# Side-chain swaps in a minibinder against an ArnR1-like domain

The target is an ArnR1-like winged helix-turn-helix domain-containing protein from Aquificales.

Target sequence: MEKVDKQINALILKFLDKMGNEGLTIAFIEGLLYDWHLFPDRHHLMNVNIRYLVNKHYIEPKSNHPILDDAMKFRITPKGKALLKKEFIDANIDLEI

Starting binder sequence: MISEEQKKKLIKFLSFLLEQMEQLRKARQKAEKNDGDSSDEQDQKIFMAIFKLFKSIFARQADRYKDSGDPEVDKLFEKFREMFQ

Co-folded model of the target and the binder:
């Protein structure tokens, strides 16, 4: 995993931590990354960063929404919050951003 | 012409944005009052980034629907303006 992807992973967790149970869509996460001058394409963001965080159970999909153009929302899990508190280490999450 | 269903979704969405911006504002103020966290600078940047994004989305909707004629929508726009006095 590239160094920039480890930074994006950490930022996603930090964004979702502030949103709690409400979560965010990919489009919102993409928009927030612009403030860090990070411009991953959406396919890369989904297939690399979001997939890793979901597979590790740091984030989870909130619900399936049947409405057109609704992107799936993701929210942080207790395990993701524990990682942000540095209760354990993941080499693919660079918290020193 | 927005349908009644689409208007209901708009009101829900605008209400959500206002509630989240208010909760973010309160959470930021509480964090600023808690002394001594050296990580607070990044926390403040993250709060501000999310707040700015929601504010810009709300402002775009307010501009798009400013002539809706719906009192519930207009009330939400007034609450938004009051938040930024």
């Amino acid at each position: 995993m590239e160094k920039v992807d480890k930074q994006i992973n950490a930022l996603i967790l930090k964004f979702l931590d502030k949103m709690g149970n409400e979560g965010l869509t990919i489009a919102f996460i993409e928009g927030l990354l612009y403030d860090w001058h990070l411009f991953p394409d959406r396919h890369h963001l989904m297939n690399v960063n979001i997939r890793y965080l979901v597979n590790k159970h740091y984030i989870e999909p909130k619900s399936n929404h049947p409405i057109l153009d609704d992107a799936m929302k993701f929210r942080i899990t207790p395990k993701g919050k524990a990682l942000l508190k540095k209760e354990f280490i993941d080499a693919n999450i660079d918290l020193e951003i | 012409m927005i349908s009644e269903e689409q208007k209901k979704k708009l009101i829900k969405f605008l209400s959500f944005l206002l509630e989240q911006m208010e909760q973010l504002r309160k959470a930021r103020q509480k964090a600023e009052k808690n002394d001594g966290d050296s990580s607070d600078e990044q926390d403040q940047k993250i709060f501000m980034a999310i707040f700015k994004l929601f504010k810009s989305i709300f402002a775009r909707q307010a501009d798009r629907y400013k002539d809706s004629g719906d009192p519930e929508v207009d009330k939400l726009f007034e609450k938004f303006r009051e938040m930024f006095q």

Every structure and every effect on binding described here comes from computation, not from experiment.

## Mutant 1

Relative to the starting sequence, swapping K to R at position 9 and F to V at position 54 gives a poorer predicted binder. Position 9, on helix 1, makes no lasting target contact either way. On helix 2, the binder's F54 rests against target M19, L24 and F28, whereas valine reaches only F28. Reduced coverage of that hydrophobic patch is the likelier cause, and the starting design remains the parent sequence.

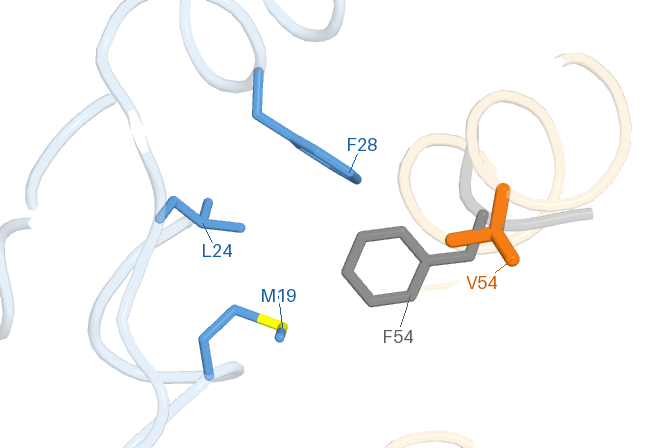
F to V at position 54 beside target M19, L24 and F28, with the old side chain gray, the new one orange and target residues blue. Throughout, dashed lines are the polar contacts of just the one model drawn; some don't hold up in repeat predictions, and the text doesn't count them.

## Mutant 2

With Q to K at position 23 and F to Y at position 47, the prediction comes out better than for the parent sequence. Position 23, on helix 1, stays off the target, while both rings at position 47, on helix 2, lie against target K18. Tyrosine keeps an aromatic face for the lysine and adds a hydroxyl, but these contacts don't explain the gain. Both swaps carry forward.

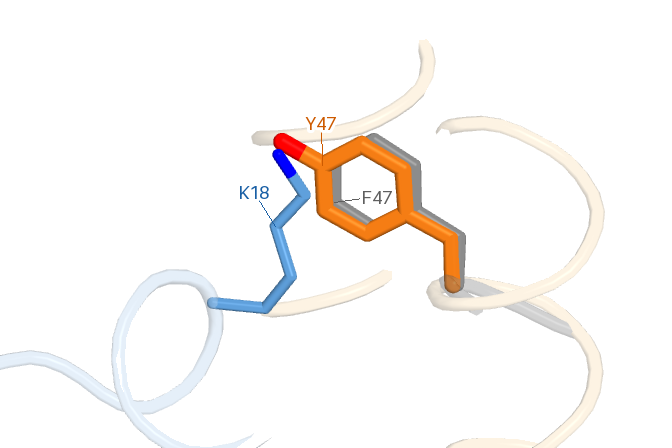
F to Y at position 47, next to target K18.

## Mutant 3

Q to M at position 20 and Q to I at position 42 send predicted binding down against the parent sequence. On helix 1, methionine touches target M19 just as glutamine does. On helix 2, the binder's Q42 hydrogen-bonds to target K14 and the backbone of I97. Isoleucine still leans on K14, but its side chain cannot form those bonds, which probably accounts for the decline. Neither swap is kept.

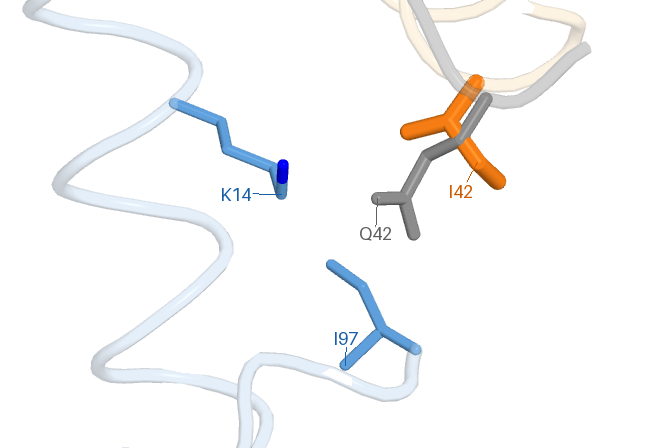
Q to I at position 42, with target K14 and I97.

## Mutant 4

Here K to E at position 45 and Y to R at position 47 lower predicted binding sharply. In the parent sequence, K45 lies against target W36 and Y47 against target K18. The mutant cannot be placed reliably on the target, so its contacts are unknown. Arginine might repel K18, and glutamate might sit badly near the target's acidic D35. Both swaps are dropped.

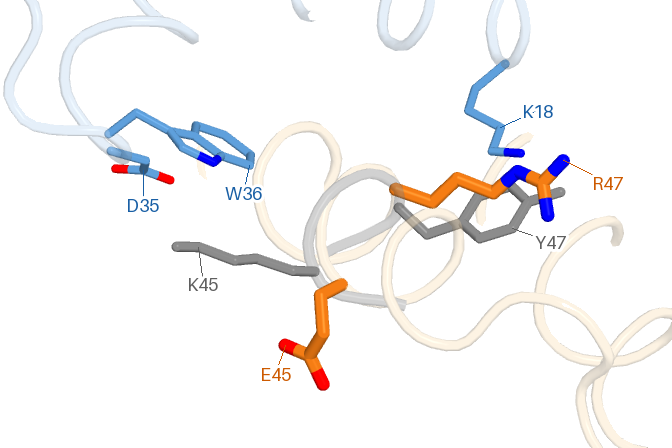
K to E at position 45 and Y to R at position 47, overlaid on the parent's pose near target K18, D35 and W36.

## Mutant 5

Introduce F to Y at position 16 and I to V at position 50, and you get a decline in predicted binding. On helix 1, Y16 keeps the contact with target E22 and adds hydrogen bonds to E22 and K73. On helix 2, V50 retains target M19 and L32 but loses K18. Elsewhere, binder L24 picks up target K18 and binder F13 leaves target F28.

The smaller side chain at position 50 may cost more than the new hydrogen bonds return, though the effects aren't separated. The parent sequence stands.

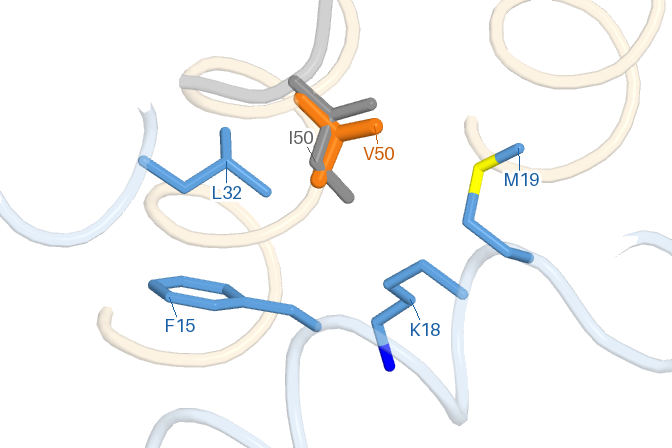
I to V at position 50, among target F15, K18, M19 and L32.

## Mutant 6

Relative to the parent sequence, K to F at position 45 and L to V at position 53 give a roughly equivalent predicted binder. Both sit on helix 2. F45 touches target D35 as well as W36, while V53 keeps target F28 and L32 but falls short of G31. Binder I50 gains target F28 as binder F13 loses it, and binder Q42 stops packing against target K14. Gains and losses may cancel, and neither swap is retained.

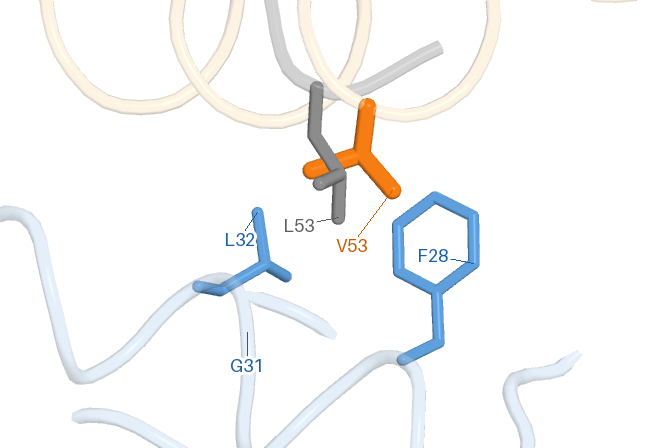
L to V at position 53, facing target F28, G31 and L32.

## Mutant 7

For Q to R at position 20 with D to N at position 43, the computed result is far worse than for the parent sequence. The parent's Q20 touches target M19, and its D43, on helix 2, forms a salt bridge with target K18. No trustworthy complex emerges for the mutant. Removing an acid while adding a positive charge near that lysine plausibly hurts on both counts, and the swaps are discarded.

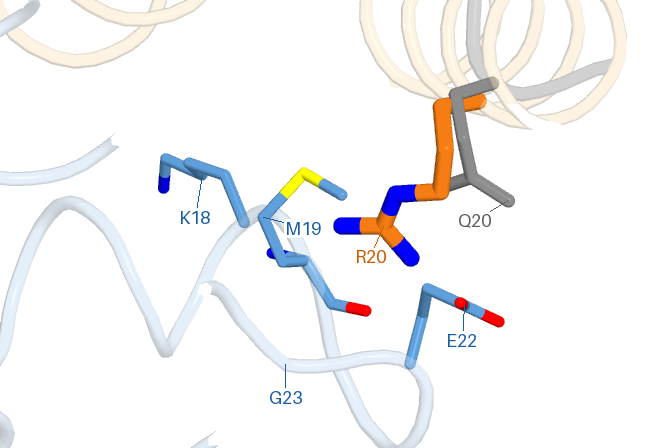
Q to R at position 20, superimposed on the parent's pose beside target K18, M19, E22 and G23.

## Mutant 8

Q to Y at position 42 and D to E at position 43 take predicted binding far below that of the parent sequence, which stays in place. The binding mode becomes uncertain, so only the old contacts offer clues. Tyrosine may not reproduce glutamine's hydrogen bonds to target K14 and I97. Glutamate preserves the negative charge, but its extra methylene could misalign the salt bridge to target K18.

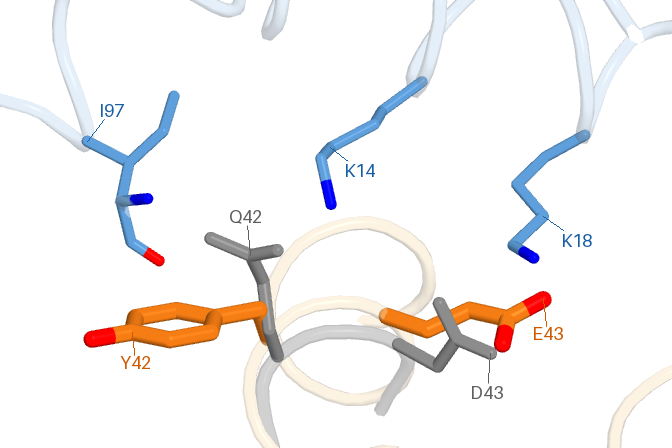
Q to Y at position 42 and D to E at position 43, laid over the parent's pose with target K14, K18 and I97.

## Mutant 9

Here F to D at position 16 and I to L at position 46 lower modelled binding. The binder's F16 rests on target E22, whereas aspartate makes no stable contact and carries the same charge as that glutamate. On helix 2, L46 keeps target K14, F15 and W36 and adds K18. Since that packing survives, position 16 is the stronger suspect. Neither swap goes forward.

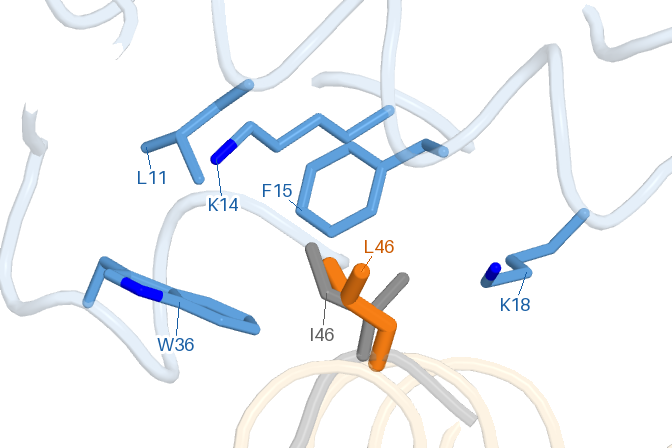
I to L at position 46, surrounded by target L11, K14, F15, K18 and W36.

## Mutant 10

Introduce A to I at position 49 and L to Q at position 53, and you get an improvement in predicted binding. On helix 2, the small A49 touches only target D35 and W36, while isoleucine also reaches F15 and L32. Q53 preserves leucine's contacts with target F28, G31 and L32 and adds a hydrogen bond to the F28 backbone. Binder I50 gains target F15, and binder F13 loses target F28.

Isoleucine seems to fill spare hydrophobic space, and glutamine is long enough to pack while offering a polar tip. Either or both could drive the gain, and both join the parent sequence.

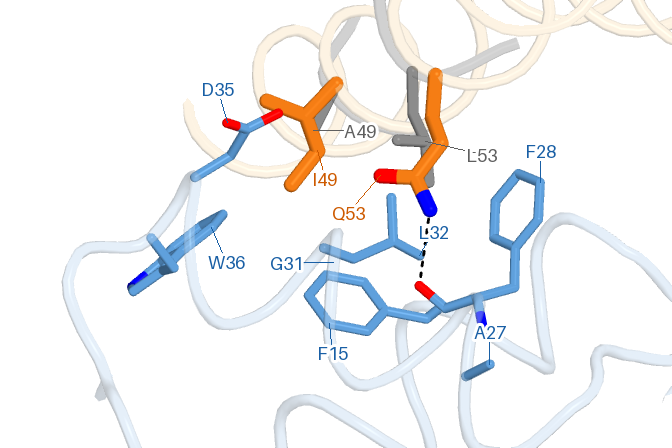
A to I at position 49 and L to Q at position 53, against target F15, A27, F28, G31, L32, D35 and W36.

## Mutant 11

Relative to the new parent sequence, F to D at position 16 and I to L at position 50 make a poorer predicted binder. Aspartate again gives up target E22. L50 keeps target K18 and L32 but trades F15 and F28 for M19, so moving a side-chain branch changes which residues it meets. The repeated decline casts more suspicion on D16, although the lost aromatic contacts may contribute. Both swaps are left behind.

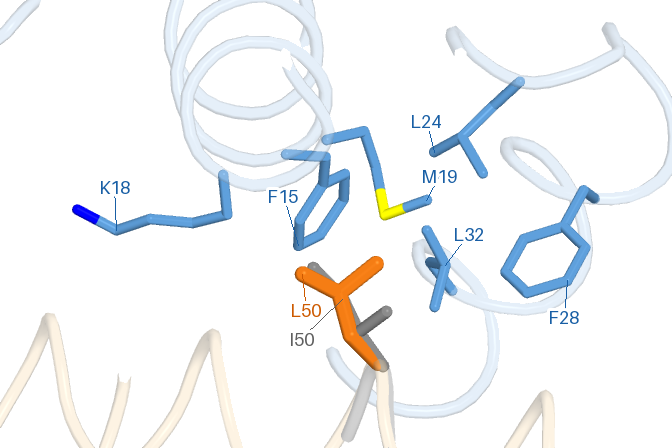
I to L at position 50, with target F15, K18, M19, L24, F28 and L32.

## Mutant 12

With K to R at position 45 and D to K at position 67, the prediction is about the same as for the parent sequence. Arginine lies against target W36 as lysine does, and both offer the ring a long, positively charged side chain. Position 67 is in a binder loop with no persistent target contact, which may be why reversing its charge is tolerated. The parent sequence is unchanged.

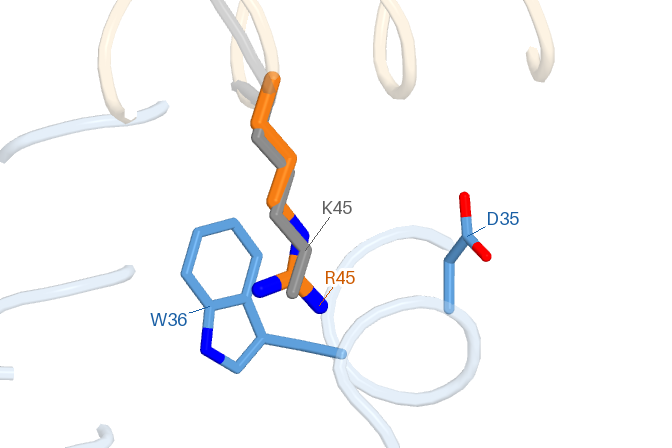
K to R at position 45, near target D35 and W36.

## Mutant 13

L to K at position 24 and Y to I at position 47 send predicted binding steeply down from the parent sequence. The binder's L24, on helix 1, only grazes target K18 and M19, while its Y47 lies against K18. The mutant has no dependable docked arrangement. A new positive charge near K18, the loss of the ring beside it, or both could be responsible. Neither swap is adopted.

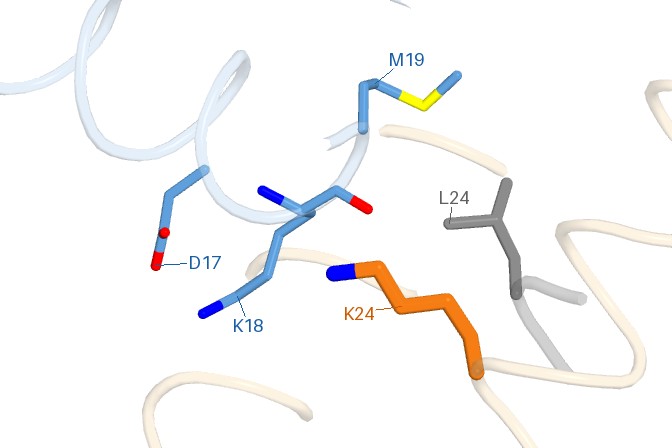
L to K at binder position 24, placed on the parent's pose near target D17, K18 and M19.

## Mutant 14

Here F to A at position 13 and I to L at position 46 keep predicted binding about steady. In this parent sequence, F13 on helix 1 has no sustained target contact, and alanine makes none either. L46 meets the same target residues as isoleucine: K14, F15, K18 and W36. Leucine therefore looks acceptable, which again points toward D16 in mutant 9, although the parent differs. These swaps are not carried forward.

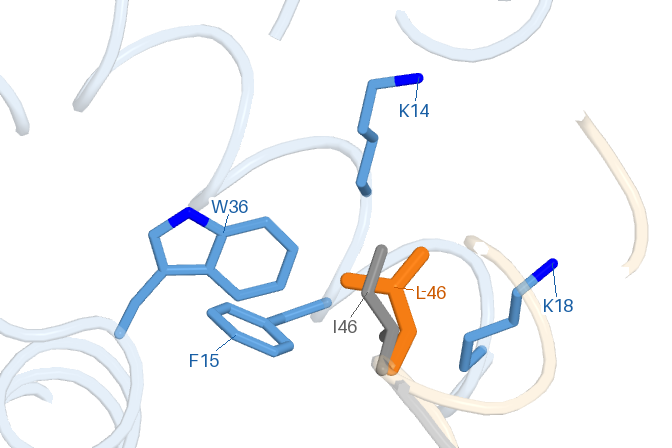
I to L at position 46, beside target K14, F15, K18 and W36.

## Mutant 15

Introduce Q to F at position 42 and Y to R at position 47, and you get a large decline in predicted binding. F42 contacts target K14, W36 and I97 but lacks glutamine's hydrogen bonds. R47 still touches target K18, now bringing like charges close together. Binder Q20 gains a contact with target M19, evidently too little to compensate. Lost hydrogen bonds and charge repulsion would fit the earlier results at these positions, and the parent sequence is retained.

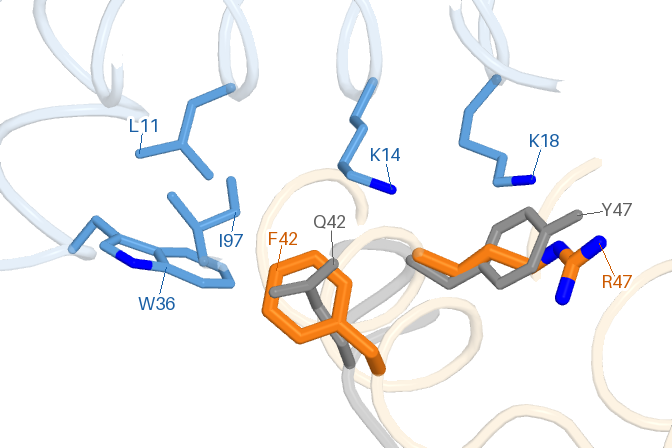
Q to F at position 42 and Y to R at position 47, with target L11, K14, K18, W36 and I97.

## Mutant 16

Relative to the parent sequence, D to Y at position 43 and F to L at position 54 make a much poorer predicted binder. The parent's D43 pairs with target K18, and its F54 covers target M19 and F28. The mutant's placement is too uncertain to read contacts from, but tyrosine lacks the charge for a salt bridge and leucine offers less surface than phenylalanine. Either loss could matter, and neither swap is kept.

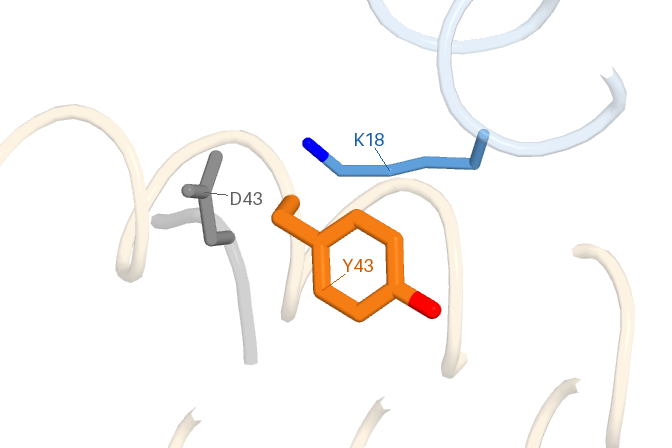
D to Y at position 43, overlaid on the parent's pose next to target K18.

## The best design and what the target wants

The best design is mutant 10, which has a confidently modelled interface and is predicted to bind better than the start. It carries Q to K at position 23, F to Y at position 47, A to I at position 49 and L to Q at position 53.

Final binder sequence: MISEEQKKKLIKFLSFLLEQMEKLRKARQKAEKNDGDSSDEQDQKIYMIIFKQFKSIFARQADRYKDSGDPEVDKLFEKFREMFQ

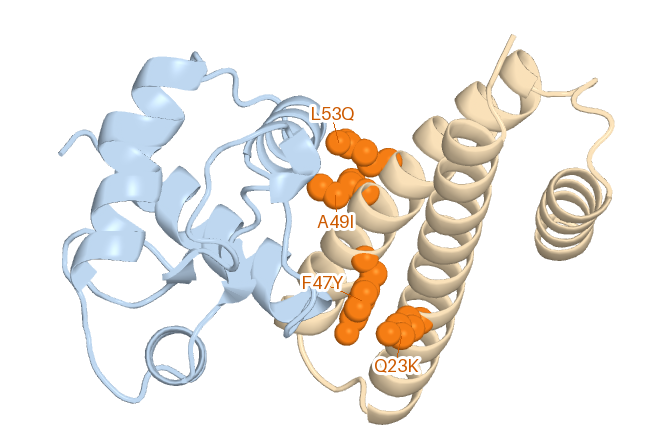
The whole final complex, with the target pale blue, the binder pale orange and side chains that differ from the start as orange spheres.

Helix 2 carries most of the interface. Because the swaps come in pairs, the preferences at single positions are inferences.

Against the target's hydrophobic surface of F15, M19, F28, L32 and W36, the predictions favor substantial nonpolar side chains on the binder: isoleucine or leucine at 46, isoleucine at 49 and 50, and phenylalanine at 54. Binder I57 also touches target F28, but is never varied. Alongside I49, glutamine is favored at 53, where it both packs and hydrogen-bonds to the target backbone.

Around target K14 and K18, the predictions favor a binder with a hydrogen-bonding glutamine at 42, a salt-bridging aspartate at 43 and an aromatic ring at 47, tyrosine in the best design. On helix 1, they favor keeping F16 against target E22. Binder positions 13, 45 and 67 appear more forgiving.

The changes to avoid, as far as the predictions go, are new positive charges near target K18 (binder positions 20, 24 and 47), aspartate at 16, smaller side chains at 50 or 54, and replacements for the binder's Q42 and D43.